Scientist: The target is a Methylophaga protein containing a lysozyme inhibitor LprI-like N-terminal domain. The site is a helical surface with both charged and nonpolar side chains, and the binder is a nanobody.

Target sequence: MRAIGFFLLFVSSQLMADDKCPDADNTYEIGVCLAEQLEQHEVELQHYLAEALARYKENELIVESIEKAQQSWLVYRLDQCSSIYDIWRDGTIRSIMGLGCSIRMTQLRTHQIWHSYLTYMDSTPPLLPEPKIDTK

Starting nanobody: QVQLVESGGGMVQPGGSLRLSCAASGFTFSQYGMSWVRRAPGKGPEWVSYIYEFTPRTLYADSVKGRFTISRDNAKNTLYLQMNSLKPEDTALYYCARNKGFPDYLLYWGQGTQVTVSS

Predicted complex (target, then binder):
């Protein structure tokens, strides 16, 4: 009973994680699900970016520098993840690999924004919580 | 709630031009890549062109490169396809579609606008 309960809890955790892609039975459907997840990670990035810009809103040079860095990063994300997509272009998983790349880079960028702009050098609590980064 | 409405189709002679429009609503247009896709009589869908959401980059199928130009106006929530040097092979129902990141996933389509190229 206890081993069965522990197994069921582990299975339930996997099912809750799979709720983001519950009906994806093939590479096309997985790609659609990943595109939707990328949208969610981009919303989170925009939230953290907006808070960073708000923190420095009284200094136009700083705001412009943050915005320029973000635009350069968007170009880099596209180039890096397009190179991954191109590696897999003859396979049915090419967009899955490109989207996975984009998701990972977006999570890492959100964390970089948090670390760079939303923390303090002392023990003052950050302006936002440390964003989560999915493990492999 | 996502709506995509194509317009601008019609009949044109070979060598002629048309400009298609796609009016988008129900989502933040500037956050999405956009495609044109066409379906010729008796055939499956064929991807035509793509425009990225965050960069000025565009992609074209080999069959339309140099003749077609995709563009967008984010202030008007509108996607465009300028079609020049039209051929009878371009005859199809043209759809706009919303994408994210890469052009292979077409969840949201419009009703389409008919383009007919004939003498």
């Amino acid at each position: 009973m206890r081993a069965i309960g522990f197994f069921l809890l582990f299975v339930s955790s996997q099912l809750m994680a799979d709720d983001k892609c519950p009906d994806a039975d093939n590479t096309y459907e997985i790609g659609v699900c990943l595109a939707e997840q990328l949208e969610q990670h981009e919303v989170e990035l925009q939230h953290y970016l907006a808070e960073a810009l708000a923190r420095y809103k009284e200094n136009e040079l700083i705001v412009e520098s943050i915005e320029k860095a973000q635009q350069s990063w968007l170009v880099y994300r596209l180039d890096q993840c397009s190179s991954i997509y191109d590696i897999w272009r003859d396979g049915t998983i090419r967009s899955i690999m490109g989207l996975g790349c984009s998701i990972r880079m977006t999570q890492l960028r959100t964390h970089q924004i948090w670390h760079s702009y939303l923390t303090y050098m002392d023990s003052t609590p950050p302006l936002l919580p440390e964003p989560k980064i999915d493990t492999k | 709630q996502v709506q995509l409405v194509e317009s601008g189709g019609g009949m044109v002679q070979p060598g002629g031009s048309l400009r298609l429009s796609c009016a988008a609503s129900g989502f933040t247009f500037s956050q999405y890549g956009m495609s044109w896709v066409r379906r010729a009589p008796g055939k499956g869908p064929e991807w035509v062109s793509y425009i990225y959401e965050f960069t000025p980059r565009t992609l074209y199928a080999d069959s339309v490169k140099g003749r077609f130009t995709i563009s967008r106006d984010n202030a008007k929530n509108t996607l465009y396809l300028q079609m020049n040097s039209l051929k009878p092979e371009d005859t199809a129902l043209y759809y706009c579609a919303r994408n994210k990141g890469f052009p292979d996933y077409l969840l949201y389509w419009g009703q389409g606008t008919q383009v007919t190229v004939s003498s």

Colleague: Every structure and every shift in binding here comes from computation, not measurement. Numbering runs sequentially along each chain rather than following an antibody scheme.

Scientist: What happens with Lys100 to Arg and Leu107 to Ile, both in the nanobody's CDR3 loop?

Colleague: That variant ranks worse, so the start remains the working design. Neither can be placed reliably on the target, leaving no contacts to explain the result.

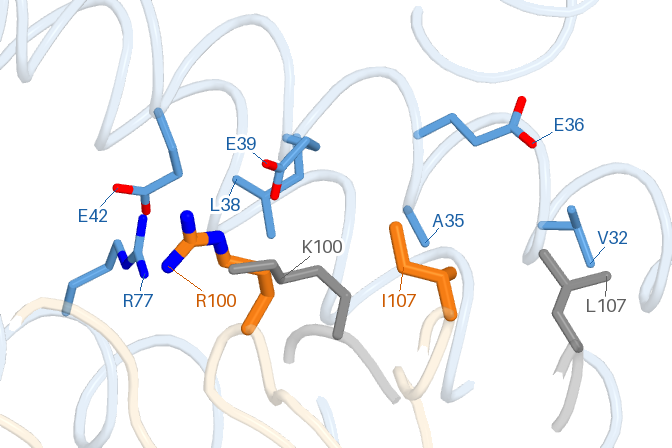
Lys100 to Arg and Leu107 to Ile near target Val32, Ala35, Glu39 and Glu42, with old side chains gray, new ones orange and target residues blue. Dashes in these pictures mark polar contacts in a single prediction; some don't hold up in repeat predictions, and the text doesn't count them.

Scientist: And Phe54 to Met, in CDR2?

Colleague: It is predicted to bind worse and is dropped. A flexible side chain replaces an aromatic ring, but the binding geometry is still too uncertain to say why that matters.

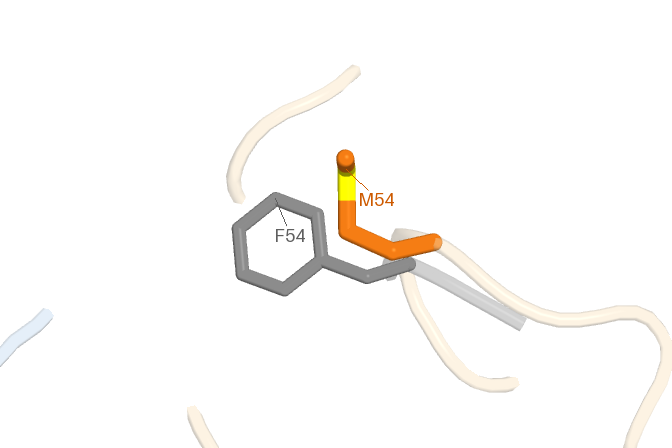
Phe54 to Met, with the old binder superimposed on the new pose and no target residue near enough to draw.

Scientist: What about Leu106 to Ile, in CDR3?

Colleague: The modelled interface improves greatly, and this becomes the working design. The nanobody now takes a defined position, with the backbone of its Ile106 hydrogen-bonding to target Tyr28. Isoleucine branches closer to the backbone than leucine, so it may favor a loop shape that suits the site.

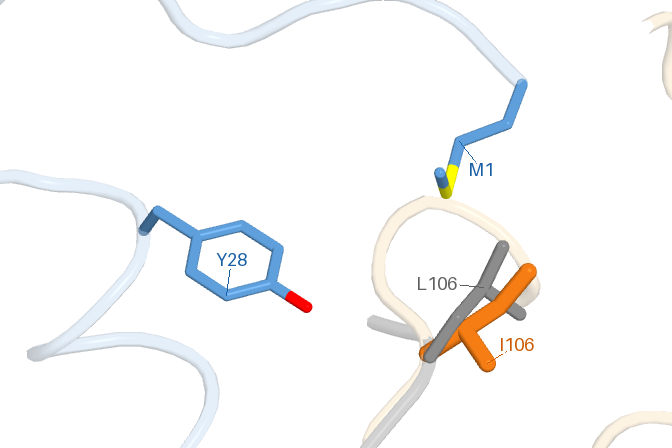
Leu106 to Ile beside target Met1 and Tyr28.

Scientist: How do Phe54 to Tyr in CDR2 and Tyr105 to Thr in CDR3 fare together?

Colleague: The variant ranks better, and both changes carry forward. Like the phenylalanine, Tyr54 lies against target Glu42 and Leu74, but it adds a hydrogen bond to Glu42 and a backbone hydrogen bond to target Gln71. Tyr105 touched target Tyr28, Gly31 and Ser95, whereas the smaller threonine sits against Gly31 and Val32. Binder Asp104 also loses its hydrogen bond to target Ser95. Offering a hydroxyl to a carboxylate is a plausible gain, though neither change can be credited alone.

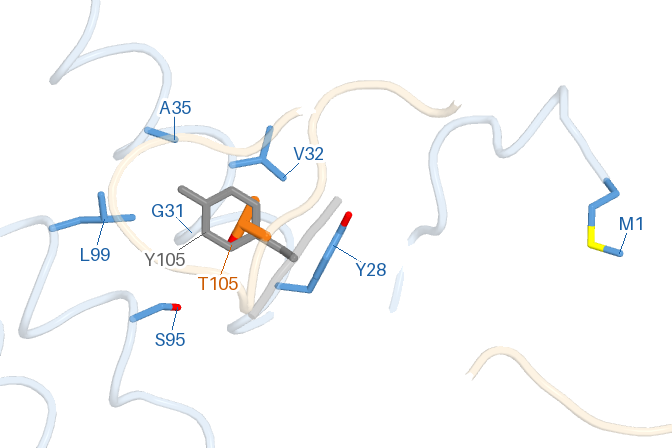
Tyr105 to Thr near target Tyr28, Gly31, Val32 and Ser95.

Scientist: What does Pro56 to Asp do in CDR2?

Colleague: It is predicted to bind better, so Asp56 joins the working design. Neither residue keeps a consistent contact with the target, but neighboring binder Arg57 now rests against target Leu78. Removing proline's backbone constraint may let the loop settle more closely.

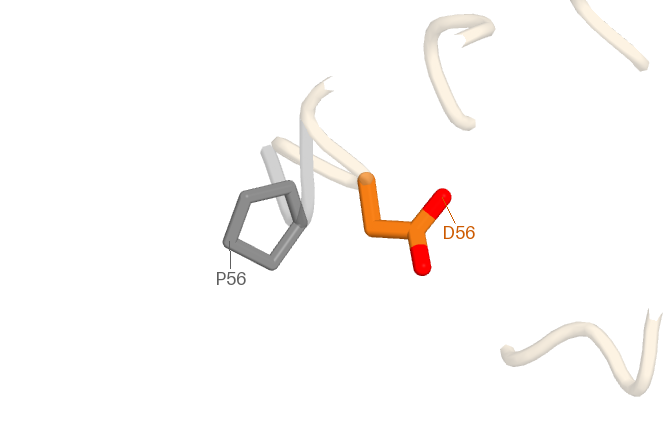
Pro56 to Asp, with no target residue close enough to show.

Scientist: Suppose we now change Ile106 back to Leu?

Colleague: The modelled interface deteriorates, and Ile106 stays. The backbone hydrogen bond to target Tyr28 survives, but binder Arg98 loses its salt bridge to target Glu39, and binder Asp104 no longer presses against target Arg94 and Ser95. That fits the idea that this side chain helps shape CDR3.

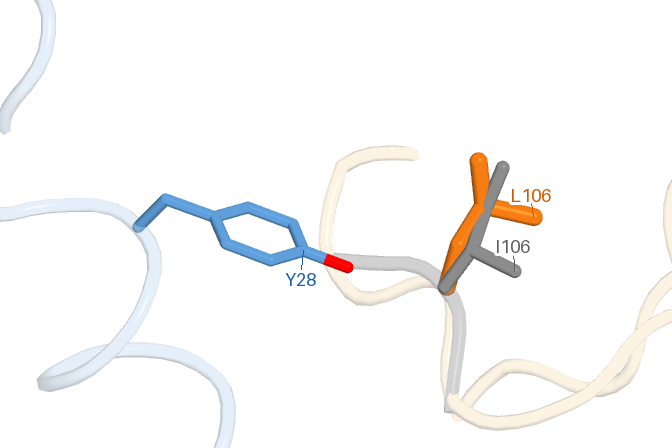
Ile106 to Leu beside target Tyr28.

Scientist: And Tyr54 to Arg, in CDR2?

Colleague: That ranks far worse, so Tyr54 is kept. The tyrosine hydrogen-bonds to target Glu42 and lies against Leu74, while the arginine variant has no dependable placement. A positive charge might seem suited to the glutamate, but with methionine also faring poorly earlier, this spot appears to prefer an aromatic ring.

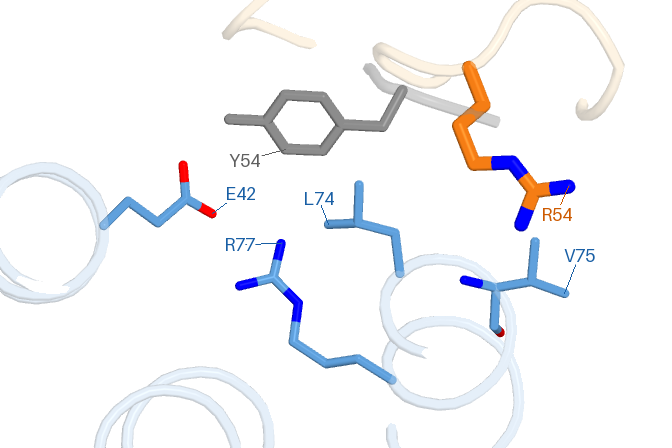
Tyr54 to Arg, superimposed on the earlier design's pose, near target Glu42, Leu74, Val75 and Arg77.

Scientist: What comes of Phe102 to Ile, in CDR3?

Colleague: It is predicted to bind much worse and is set aside. Binder Phe102 nestles among target Cys81, Ser82, Tyr85, Gly98 and Leu99, and with isoleucine the docking becomes uncertain. Being hydrophobic is apparently not enough, perhaps because a branched side chain cannot cover the surface that a flat ring does.

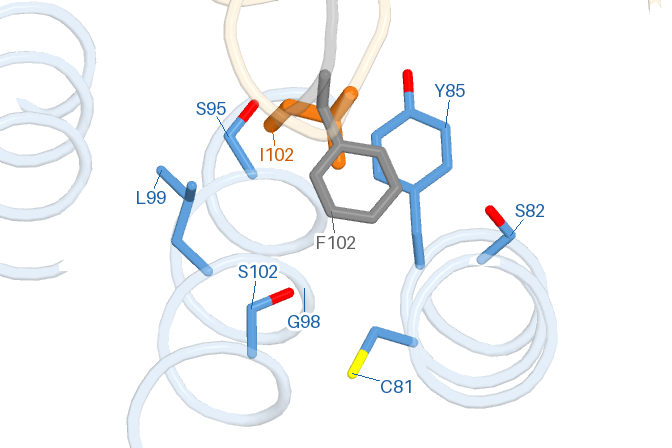
Phe102 to Ile among target Cys81, Ser82, Tyr85, Gly98 and Leu99.

Scientist: How about Tyr32 to Phe in CDR1, with Asp104 to Ser in CDR3?

Colleague: The modelled interface deteriorates sharply, and neither is kept. Phe32 still touches target Glu39 but lacks the hydroxyl that hydrogen-bonded to it. Asp104 lay against target Tyr85, Arg94 and Ser95, with a hydrogen bond to the tyrosine and a salt bridge to the arginine, whereas serine only grazes Ser95. Binder Thr105 also loses contact with target Val32, and binder Leu107 with target Ala35. The missing polar bonds probably matter, but the cost cannot be divided between the changes.

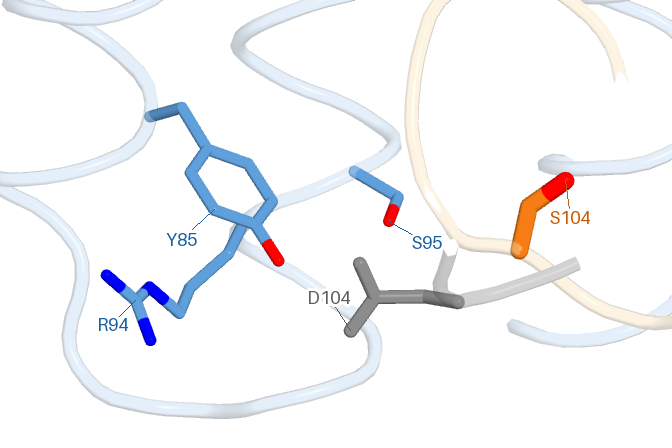
Asp104 to Ser facing target Tyr85, Arg94 and Ser95.

Scientist: What is the effect of Thr55 to Arg, in CDR2?

Colleague: This variant ranks far worse, leaving Thr55 in place. Threonine sits against target Val75 and Leu78. Arginine keeps Val75 and gains a salt bridge to target Asp79, while binder Pro103 picks up target Tyr85. However, binder positions 55 and 57 both come away from Leu78, and binder Tyr54 loses its hydrogen bond and packing with target Glu42. The new charge pair seems not to repay the disruption around it.

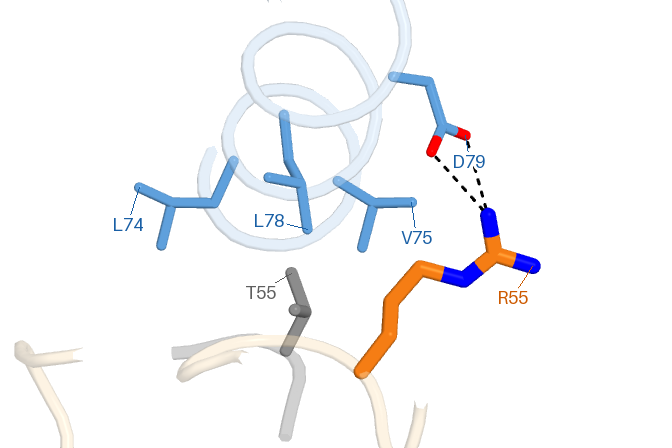
Thr55 to Arg near target Leu74, Val75, Leu78 and Asp79.

Scientist: And Lys100 to Phe, in CDR3?

Colleague: Predicted binding is far worse, so the lysine stays. It stretches along target Ala35, Leu38 and Glu39 and forms a salt bridge with Glu42. With phenylalanine, no reliable arrangement emerges. This acidic patch probably suits a slender side chain with a positive tip better than a bulky neutral ring.

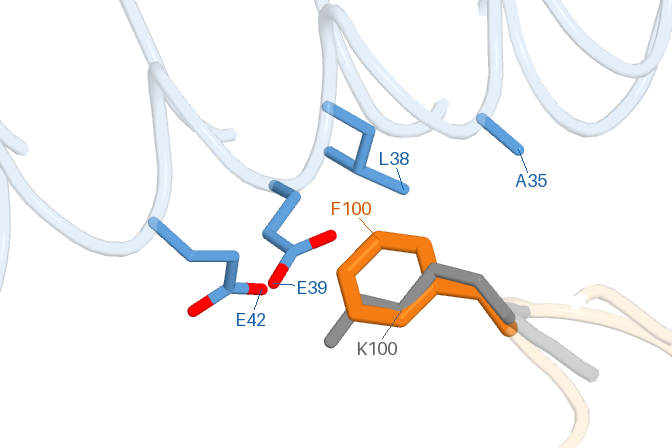
Lys100 to Phe beside target Ala35, Leu38, Glu39 and Glu42.

Scientist: In the same loop, what about Phe102 to His?

Colleague: It ranks much worse, and Phe102 remains. Histidine still meets target Ser82 and Tyr85 but gives up Cys81, Gly98 and Leu99. Binder Lys100 also loses its packing against target Glu39, as does binder Asp104 against target Arg94 and Ser95. Taken with the isoleucine result, this suggests the position needs a ring that is both large and nonpolar.

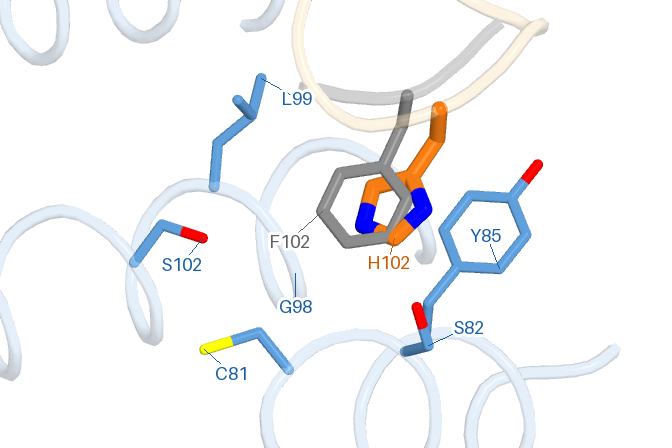
Phe102 to His among target Cys81, Ser82, Tyr85, Gly98 and Leu99.

Scientist: How does CDR3 take Asp104 to Leu together with Leu107 to Phe?

Colleague: The pair is predicted to bind worse and is not carried forward. Leu104 only brushes target Thr92 and Ser95, without the aspartate's bonds to Tyr85 and Arg94. Phe107 covers target Val32 and Ala35 as leucine did, and binder Phe102 gains contact with target Ser95. The lost polar bonds are a plausible cause, although the changes are not separated.

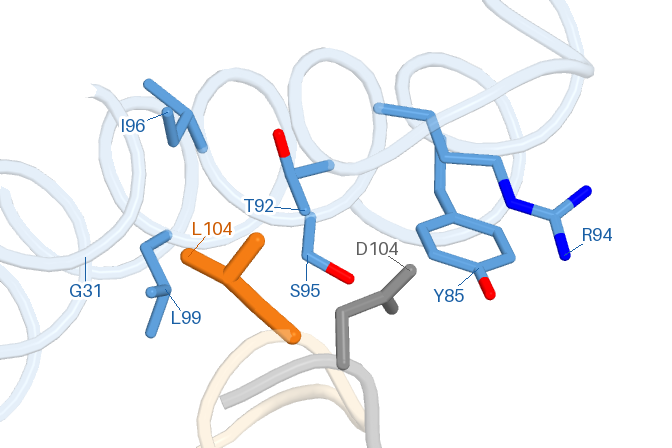
Asp104 to Leu near target Tyr85, Thr92, Arg94 and Ser95.

Scientist: What about Thr55 to Val, in CDR2?

Colleague: It ranks about the same, so the working design keeps threonine. Valine retains target Val75 and Leu78 and adds Leu74, while binder Phe102 slips off target Ser82. Given the arginine result, a compact shape seems to matter more here than the hydroxyl.

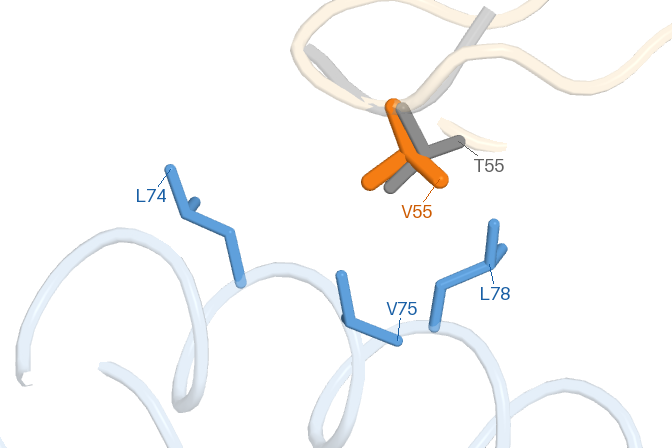
Thr55 to Val against target Leu74, Val75 and Leu78.

Scientist: And Tyr52 to Phe, also in CDR2?

Colleague: The modelled interface deteriorates severely, and Tyr52 is retained. The tyrosine leans on target Leu78, and without its hydroxyl the nanobody has no clear position. Phenylalanine could offer the same ring, so the contacts do not explain this.

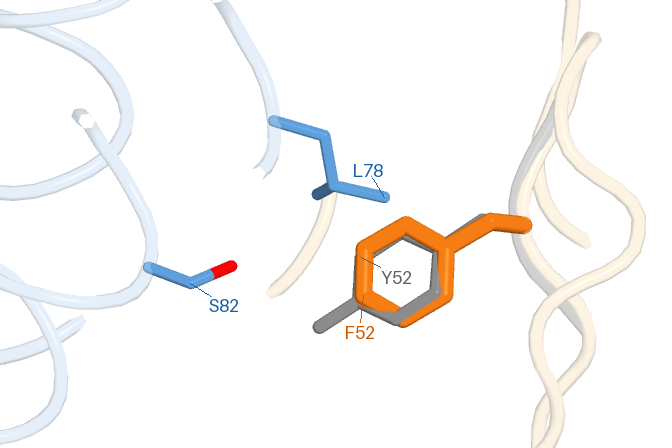
Tyr52 to Phe, superimposed on the earlier design's pose, near target Leu78 and Ser82.

Scientist: Which design comes out best overall?

Colleague: The one combining Phe54 to Tyr, Pro56 to Asp, Tyr105 to Thr and Leu106 to Ile. It ranks far better than the start, and its interface is predicted with confidence.

Its sequence is: QVQLVESGGGMVQPGGSLRLSCAASGFTFSQYGMSWVRRAPGKGPEWVSYIYEYTDRTLYADSVKGRFTISRDNAKNTLYLQMNSLKPEDTALYYCARNKGFPDTILYWGQGTQVTVSS

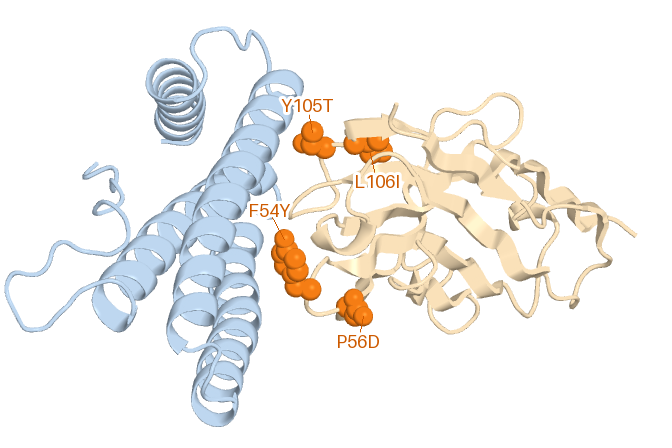
The final complex, with the target pale blue, the binder pale orange and side chains that differ from the start as orange spheres.

Scientist: So what does this target want from a binder?

Colleague: The predictions favor a large nonpolar ring at binder position 102, against target Tyr85 and Leu99, with matched polar partners nearby. Binder Asp104 pairs with target Arg94 and Tyr85, binder Tyr32 and Arg98 with target Glu39, and binder Tyr54 and Lys100 with target Glu42. On the binder they also favor tyrosine at 52, compact threonine or valine at 55, and Asp56 and Ile106, which probably act through loop shape. Binder Thr105 and Leu107 cover the patch around target Val32.

They argue against arginine at binder positions 54 or 55 despite the nearby acids, against a neutral ring at 100, and against a smaller or more polar residue at 102. Asp104 is probably worth keeping too, though it is only replaced alongside other changes. Even removing a hydroxyl, as at binder Tyr52, can carry a large predicted cost.